# Editing a minibinder against a Ceraceosorus CMD-domain protein

A phenylalanine juts from a helix of the target, a CMD-domain-containing protein from Ceraceosorus, and meets nonpolar side chains of a 69-residue minibinder. Every structure and outcome here comes from computed predictions of the interface, not from measurement.

Target sequence: MSGKTSSSSSSSLAKGINAQDTQAELHRKGESNRREVMGSTFVDRALSSASPFSLAIQDFATTHAWGAVWGREGLSPRDRSLLNIGMLTALDKQNELAGHVRGALNNGLGEKEIQEALIQATIYSGMPAGMAAFRTADTVLKSWREDHGLKPDEVIPAAPRGRQGA

Starting binder: SEEDARRLERAMRVLGPALLRFLREVDRGAPTDSPGYREALAAFAEAADHFNRVLDEVAGDDPEVANAF

Predicted structure:
């Protein structure tokens, strides 16, 4: 078992807002959630390279997106990754899309599930944005295979799933 | 620039609280046609629209900003 499956199988993300949470507590929950979804190496690099200007944005996103929103129980982390792929395709936000395709793989989504999300998004968003999203995803999938010792033509499988946060 | 950083900081200071107020209306089960819910949603939507405009203007496609979300 790789370390990736332990993160998806061991627990749900830290929960978002409750009545007793401070900004600091939301930030701590967000840090944990972001690392679970995007990977600690990614987060460490993002934070270590952040300028004073971009650090404010990092802290805001950590507290509000990763803490307050990603921690909500109403959608699973996998479903949130699928939703993000769809939205970022439609908005033609390719840099953000690349991050969330990798996040989807970290969340246990497989290549075929990501492909289906892109097909769905393309037919509803239009071919120019959809084709750009396929190119972006292909680049991430190639990088993922290399990072995990897979062959260049190997289909990346979905991680085994139980009922996550049911 | 310093001016750009101040613009973005001001937008974040409005959006953060507006988001959290709206999420609290959702969590307490407020009826979607109630004044509290509608006012919180409107404030959140307006703050989010403003933040997104400022972020695009100030940061564009900056990968260091893109990787935050």
């Amino acid at each position: 078992m790789s370390g990736k499956t332990s993160s998806s199988s061991s627990s749900s993300l830290a929960k978002g807002i409750n009545a007793q949470d401070t900004q600091a507590e939301l930030h701590r929950k967000g840090e944990s959630n972001r690392r679970e979804v995007m990977g600690s190496t990614f987060v460490d690099r993002a934070l270590s390279s952040a300028s004073p200007f971009s650090l404010a944005i990092q802290d805001f996103a950590t507290t509000h997106a990763w803490g307050a929103v990603w921690g909500r129980e109403g959608l699973s982390p996998r479903d949130r990754s699928l939703l993000n792929i769809g939205m970022l395709t439609a908005l033609d936000k390719q840099n953000e899309l690349a991050g969330h395709v990798r996040g989807a793989l970290n969340n246990g989504l497989g290549e075929k599930e990501i492909q289906e999300a892109l097909i769905q998004a393309t037919i509803y968003s239009g071919m120019p944005a959809g084709m750009a999203a396929f190119r972006t995803a292909d680049t991430v999938l190639k990088s993922w295979r290399e990072d995990h010792g897979l062959k260049p033509d190997e289909v990346i499988p979905a991680a085994p799933r139980g009922r996550q946060g049911a | 620039s310093e001016e750009d950083a101040r613009r973005l900081e001001r937008a974040m200071r409005v959006l953060g609280p507006a988001l959290l107020r709206f999420l609290r209306e959702v969590d307490r089960g407020a009826p979607t046609d109630s004044p509290g819910y509608r006012e919180a949603l409107a404030a959140f939507a307006e703050a989010a629209d403003h933040f997104n405009r400022v972020l695009d203007e100030v940061a564009g496609d900056d990968p260091e900003v893109a990787n935050a979300f």

That ring is target Phe53. The binder's first helix runs from there past target Phe60 to Arg72, while its C-terminal end hydrogen-bonds to target Arg34, Gln58, Trp66 and His100.

## H50N + N52H

What happens on editing binder His50 and Asn52, second-helix residues with no lasting target contact? Predicted binding is improved, and both edits carry forward. Neither new residue engages the target, though binder Leu19 gains target Val69 and binder Leu20 loses target His64. The contacts offer no clear explanation.

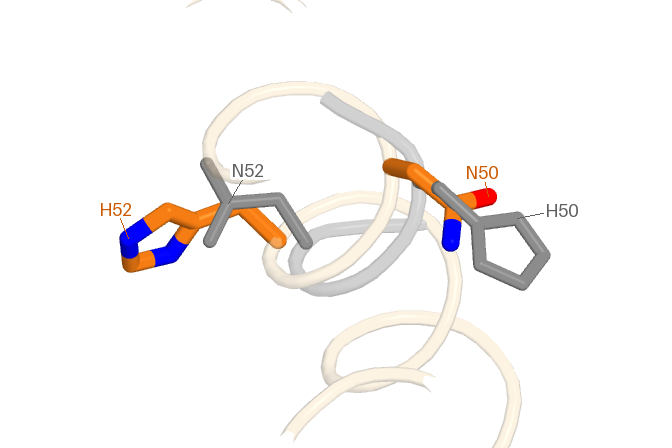
H50N + N52H is shown with old side chains gray and new ones orange; target residues, otherwise blue, are too distant to draw. Only one of the repeated predictions is pictured each time, with dashes for its possible hydrogen bonds; the discussion ignores those that don't recur across predictions.

## L8F + E64Y

Binder Leu8 lies against target Phe53 and Ile57, and binder Glu64 hydrogen-bonds to target Ser54 and Gln58. Would aromatic rings suit these places? The calculation disfavors them. Phe8 keeps the same partners, while Tyr64 trades the Ser54 bond for contact with target Ser49. Added bulk or the lost bond may be responsible.

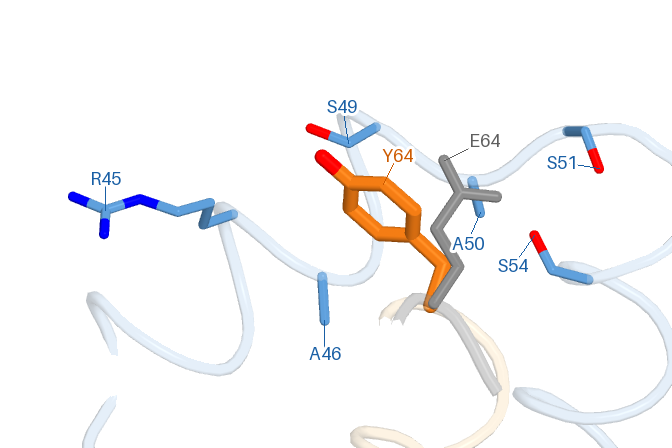
E64Y is shown near target Ser49 and Ser54.

## L19M + L23Y

On the binder's first helix, Leu19 meets target His64 and Val69, and Leu23 meets target Ala68 and Arg72. How do longer side chains fare? Predicted binding is reduced. Met19 retains only His64, and Tyr23 exchanges its partners for Val69, suggesting that the leucines fit this surface more closely.

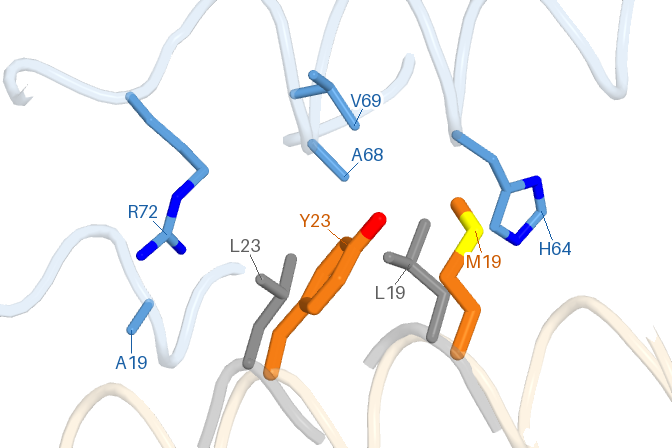
L19M + L23Y appears with target His64, Ala68, Val69 and Arg72.

## L8A + E64N

What about shortening binder Leu8, beside target Phe53 and Ile57, and binder Glu64, bonded to target Ser54 and Gln58? This is predicted to be advantageous and becomes the best design so far. Ala8 keeps Phe53, and binder Leu55 now reaches Ile57. Asn64 keeps the backbone bond to Gln58 and hydrogen-bonds to the side chain and backbone of target Ser49. Either the repacking or the short amide's polar fit could explain the gain.

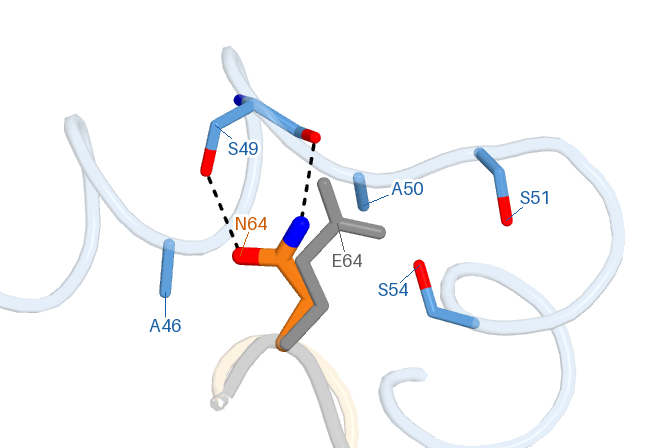
E64N is shown beside target Ser49, Ala50 and Ser54.

## L19M + L20A

Binder Leu19 touches target His64 and Val69, and binder Leu20 touches target Leu26. What do methionine and alanine make of these sites? The variant is disfavored against the best design so far. Met19 keeps both partners, but Ala20 has no stable contact, so lost hydrophobic burial is a likely cost.

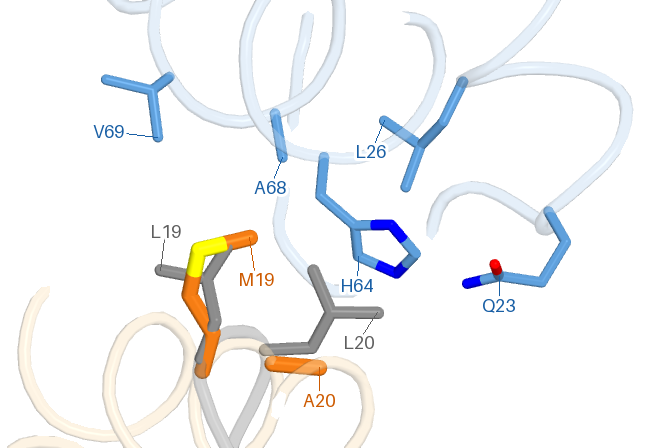
L19M + L20A appears with target Leu26, His64 and Val69.

## L20K + N64Y

Can lysine replace binder Leu20 against target Leu26, while tyrosine replaces binder Asn64, bonded to target Ser49? The pair is predicted to be severely damaging. Lys20 leaves Leu26 for a bond to the backbone of target Asp21. Tyr64 rests against target Ala46, Ser49 and Ala50 without the Ser49 bonds. The new contacts apparently fail to repay the old.

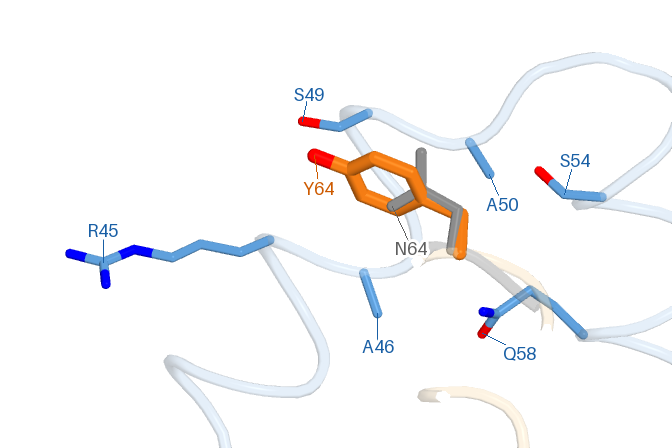
N64Y is shown among target Ala46, Ser49, Ala50 and Gln58.

## D56V + A66L

Binder Asp56 forms a salt bridge with target Lys93, and binder Ala66 sits against target Asn95 and Glu96. What does more hydrocarbon do here? Predicted binding is greatly reduced. Val56 loses the bridge, Leu66 keeps only Glu96, and binder Asn64 parts from target Ser49. This polar patch probably offers greasy side chains little in return.

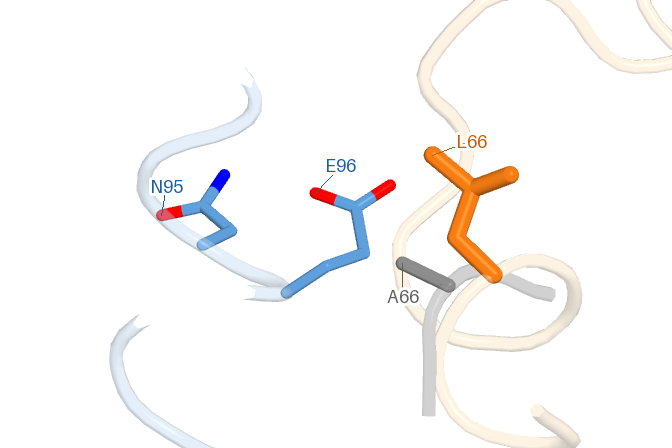
A66L is shown beside target Asn95 and Glu96.

## A66D + A68V

Binder Ala66 adjoins target Asn95 and Glu96, while binder Ala68 nestles against target Ile57 and Gln58. How are an acid and a branched side chain received? The calculation disfavors the pair. Asp66 hydrogen-bonds to Asn95 but brings its negative charge near Glu96. Val68 keeps its partners, yet binder Asn64 and Asn67 lose backbone bonds to target Gln58 and Arg34. Repulsion, crowding or both may displace the binder's third helix.

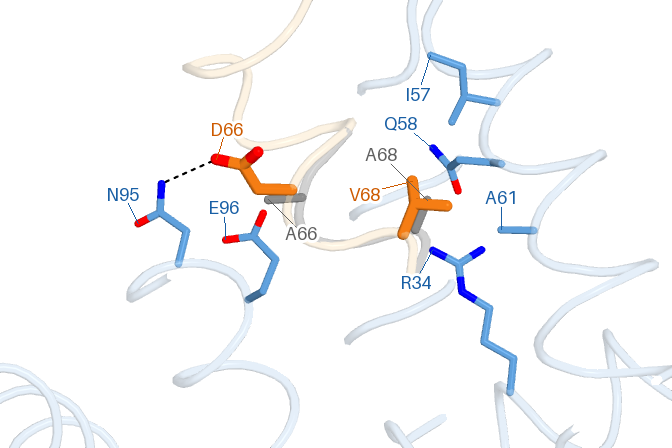
A66D + A68V appears with target Ile57, Gln58, Asn95 and Glu96.

## L15F + V26E

Binder Leu15 leans on target Phe60, and binder Val26 grazes target Arg72. What follows from a ring at the first and an acid at the second? Predicted binding is improved, and both edits join the best design so far. Phe15 stays on Phe60, Glu26 only skims Arg72, and binder Leu20 regains target His64. Contact between aromatic rings is a plausible reason, though neither edit is tested alone.

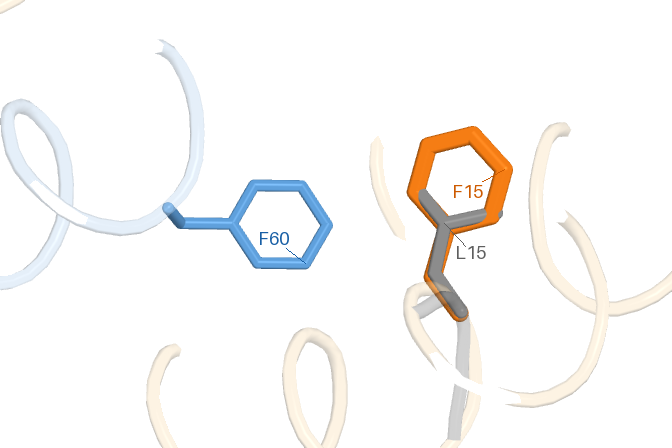
L15F is shown with target Phe60.

## A5W + M12L

Binder Ala5 touches target Phe53, and binder Met12 spans target Ala56, Ile57 and Phe60. Do tryptophan and leucine suit this nonpolar stretch? They are strongly disfavored by the calculation. Trp5 finds no additional partner, and Leu12 loses Ala56. The indole may be too bulky, or methionine's flexible reach may be missed.

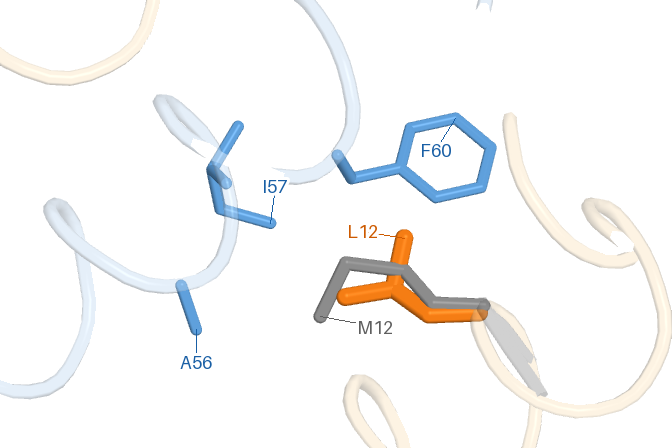
M12L is shown against target Ala56, Ile57 and Phe60.

## L23I + V58P

What if binder Leu23, against target Ala68 and Arg72, becomes isoleucine, and binder Val58, against target Phe53, becomes proline? The predicted damage is large. The binder cannot be placed reliably, so its contacts are unknown. Proline lacks a backbone NH and may disrupt the second helix, while isoleucine's branching could also contribute.

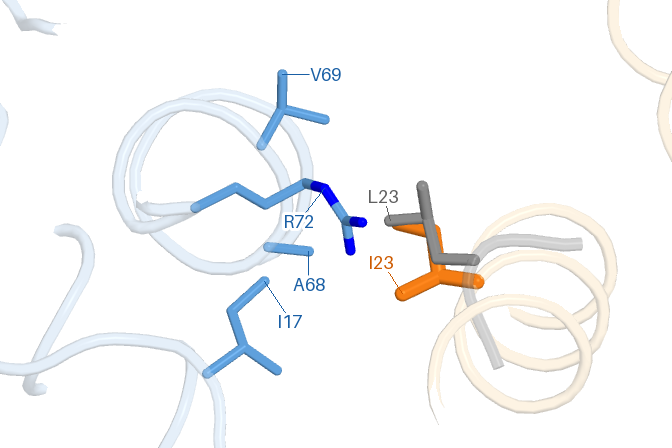
L23I appears near target Ala68, Val69 and Arg72.

## F15N + A66S

Binder Phe15 meets target Phe60, and binder Ala66 meets target Glu96. Can polar residues do these jobs? Predicted binding is reduced. Both contacts persist, but a small amide probably covers Phe60 less well than a ring does, and serine's share is unresolved.

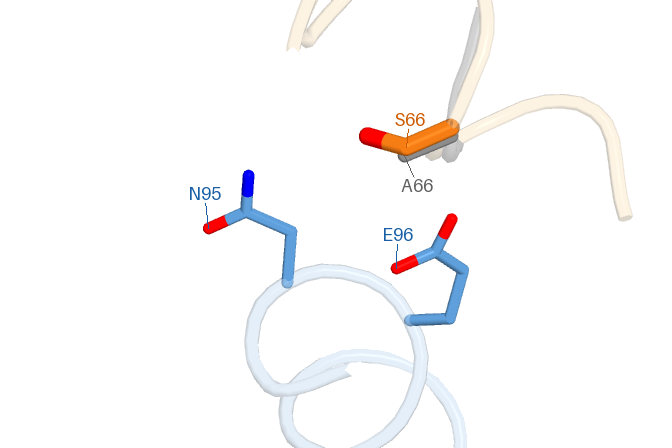
A66S is shown beside target Asn95 and Glu96.

## D4E + L20F

Binder Asp4 brushes target Phe53, while binder Leu20 sits among target Ile17, Leu26 and His64. What comes of enlarging both? The variant is predicted to be damaging. Glu4 stays peripheral and Phe20 keeps the same neighbors, but binder Leu23 loses target Ala68. Perhaps the ring nudges the first helix out of place.

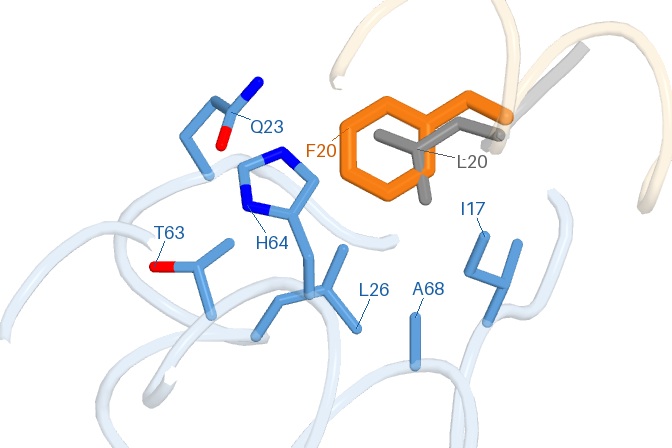
L20F is shown among target Ile17, Leu26 and His64.

## D27N + A68E

Binder Asp27 makes a salt bridge with target Arg72, and binder Ala68 lies against target Ile57 and Gln58. What if the first loses a charge and the second gains one? Predicted binding falls sharply, and no trustworthy arrangement of the complex emerges. Removing the ion pair and forcing an acid against Ile57 are both plausible causes.

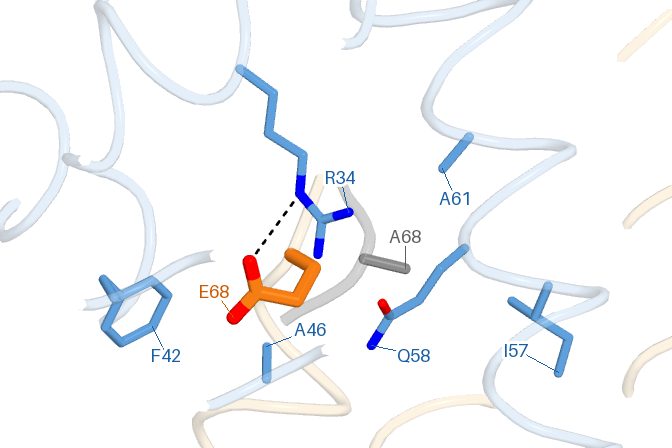
A68E appears with target Arg34, Ile57 and Gln58.

## G16S + F69M

Binder Gly16 lightly contacts target Phe60 and His64, and the binder's terminal Phe69 covers target Phe60, Ala61 and Ala65. How do serine and methionine compare? The calculation disfavors them. Ser16 adds hydrogen bonds to target Gln23 and His64. Met69 keeps Ala61 and a backbone bond to target His100 but loses Phe60 and Ala65, which may outweigh the added bonds.

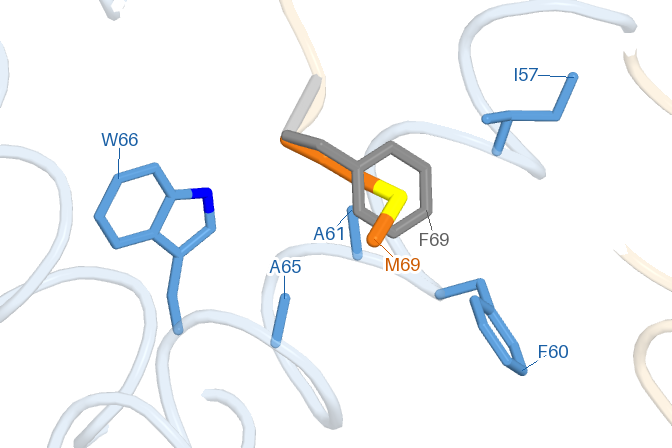
F69M is shown with target Phe60, Ala61 and Ala65.

## N64K + A68Y

Binder Asn64 touches target Ser49 and bonds to target Gln58, while binder Ala68 adjoins target Ile57 and Gln58. What do lysine and tyrosine bring? Predicted binding is much reduced. Tyr68 adds target Ser54, but Lys64 loses the Gln58 bond and scarcely reaches Ser49. Binder Leu55 and Val65 also leave Ile57, suggesting that added bulk wedges the surfaces apart.

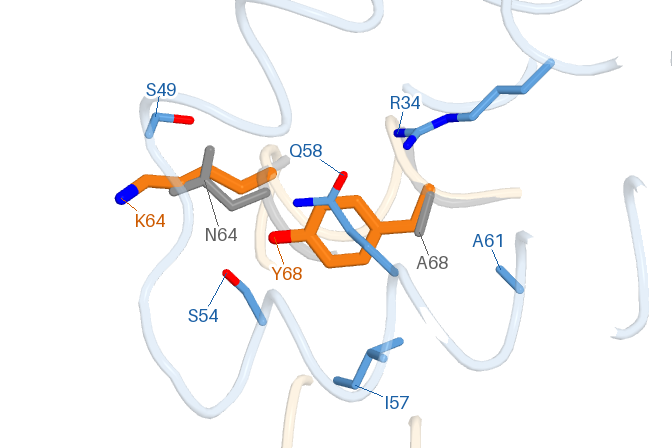
N64K + A68Y appears with target Ser49, Ser54, Ile57 and Gln58.

## L20N + L23I

Binder Leu20 contacts target Ile17, Leu26 and His64, and binder Leu23 contacts target Ala68 and Arg72. Can residues of similar size stand in? The calculation strongly disfavors the pair. Asn20 and Ile23 make only glancing contacts, so polarity at one position and branching at the other may matter even when size changes little.

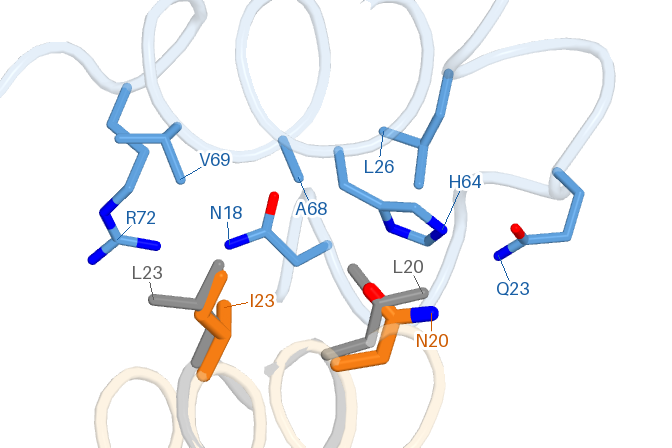
L20N + L23I is shown with target Leu26, His64, Ala68 and Arg72.

## The resulting design

The best design overall carries L8A + L15F + V26E + H50N + N52H + E64N. Its predicted binding is greatly improved over the start, and its interface is modelled with confidence.

Final binder: SEEDARRAERAMRVFGPALLRFLREEDRGAPTDSPGYREALAAFAEAADNFHRVLDEVAGDDPNVANAF

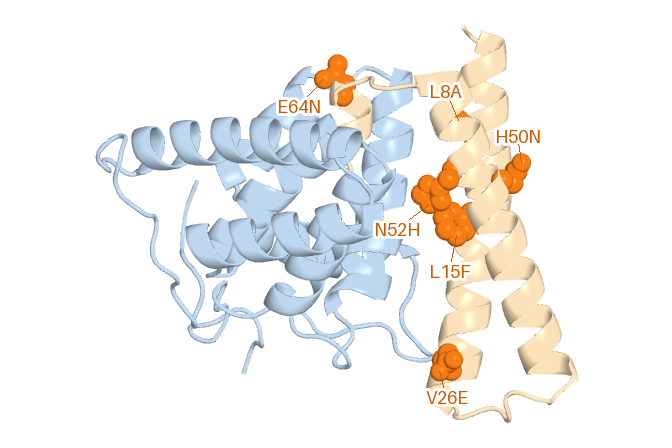
The final complex shows the target in pale blue and the binder in pale orange, with side chains that differ from the start as orange spheres.

## What does this target want from a binder?

Because edits come in pairs, preferences at single positions are inferences. Along the binder's first helix, the predictions favor a fitted nonpolar face: alanines at 5 and 8 beside target Phe53, Met12 and Phe15 against target Phe60, and leucines at 19, 20 and 23 across target Leu26, His64, Ala68 and Val69. They also favor keeping binder Asp27 and Asp56 opposite target Arg72 and Lys93.

At the binder's C-terminal end, they favor a short amide at 64 near target Ser49, alanines at 66 and 68, and an aromatic ring at 69. Binder Asn67, never edited, supplies hydrogen bonds to target Arg34 and Gln58.

The predictions disfavor variants that put bulk at binder positions 5, 64, 66 or 68, replace the leucines at 19, 20 or 23, remove a salt bridge, set an acid beside target Glu96, or put proline in the second helix. A new hydrogen bond is no assurance of better predicted binding when existing contacts are lost along the way.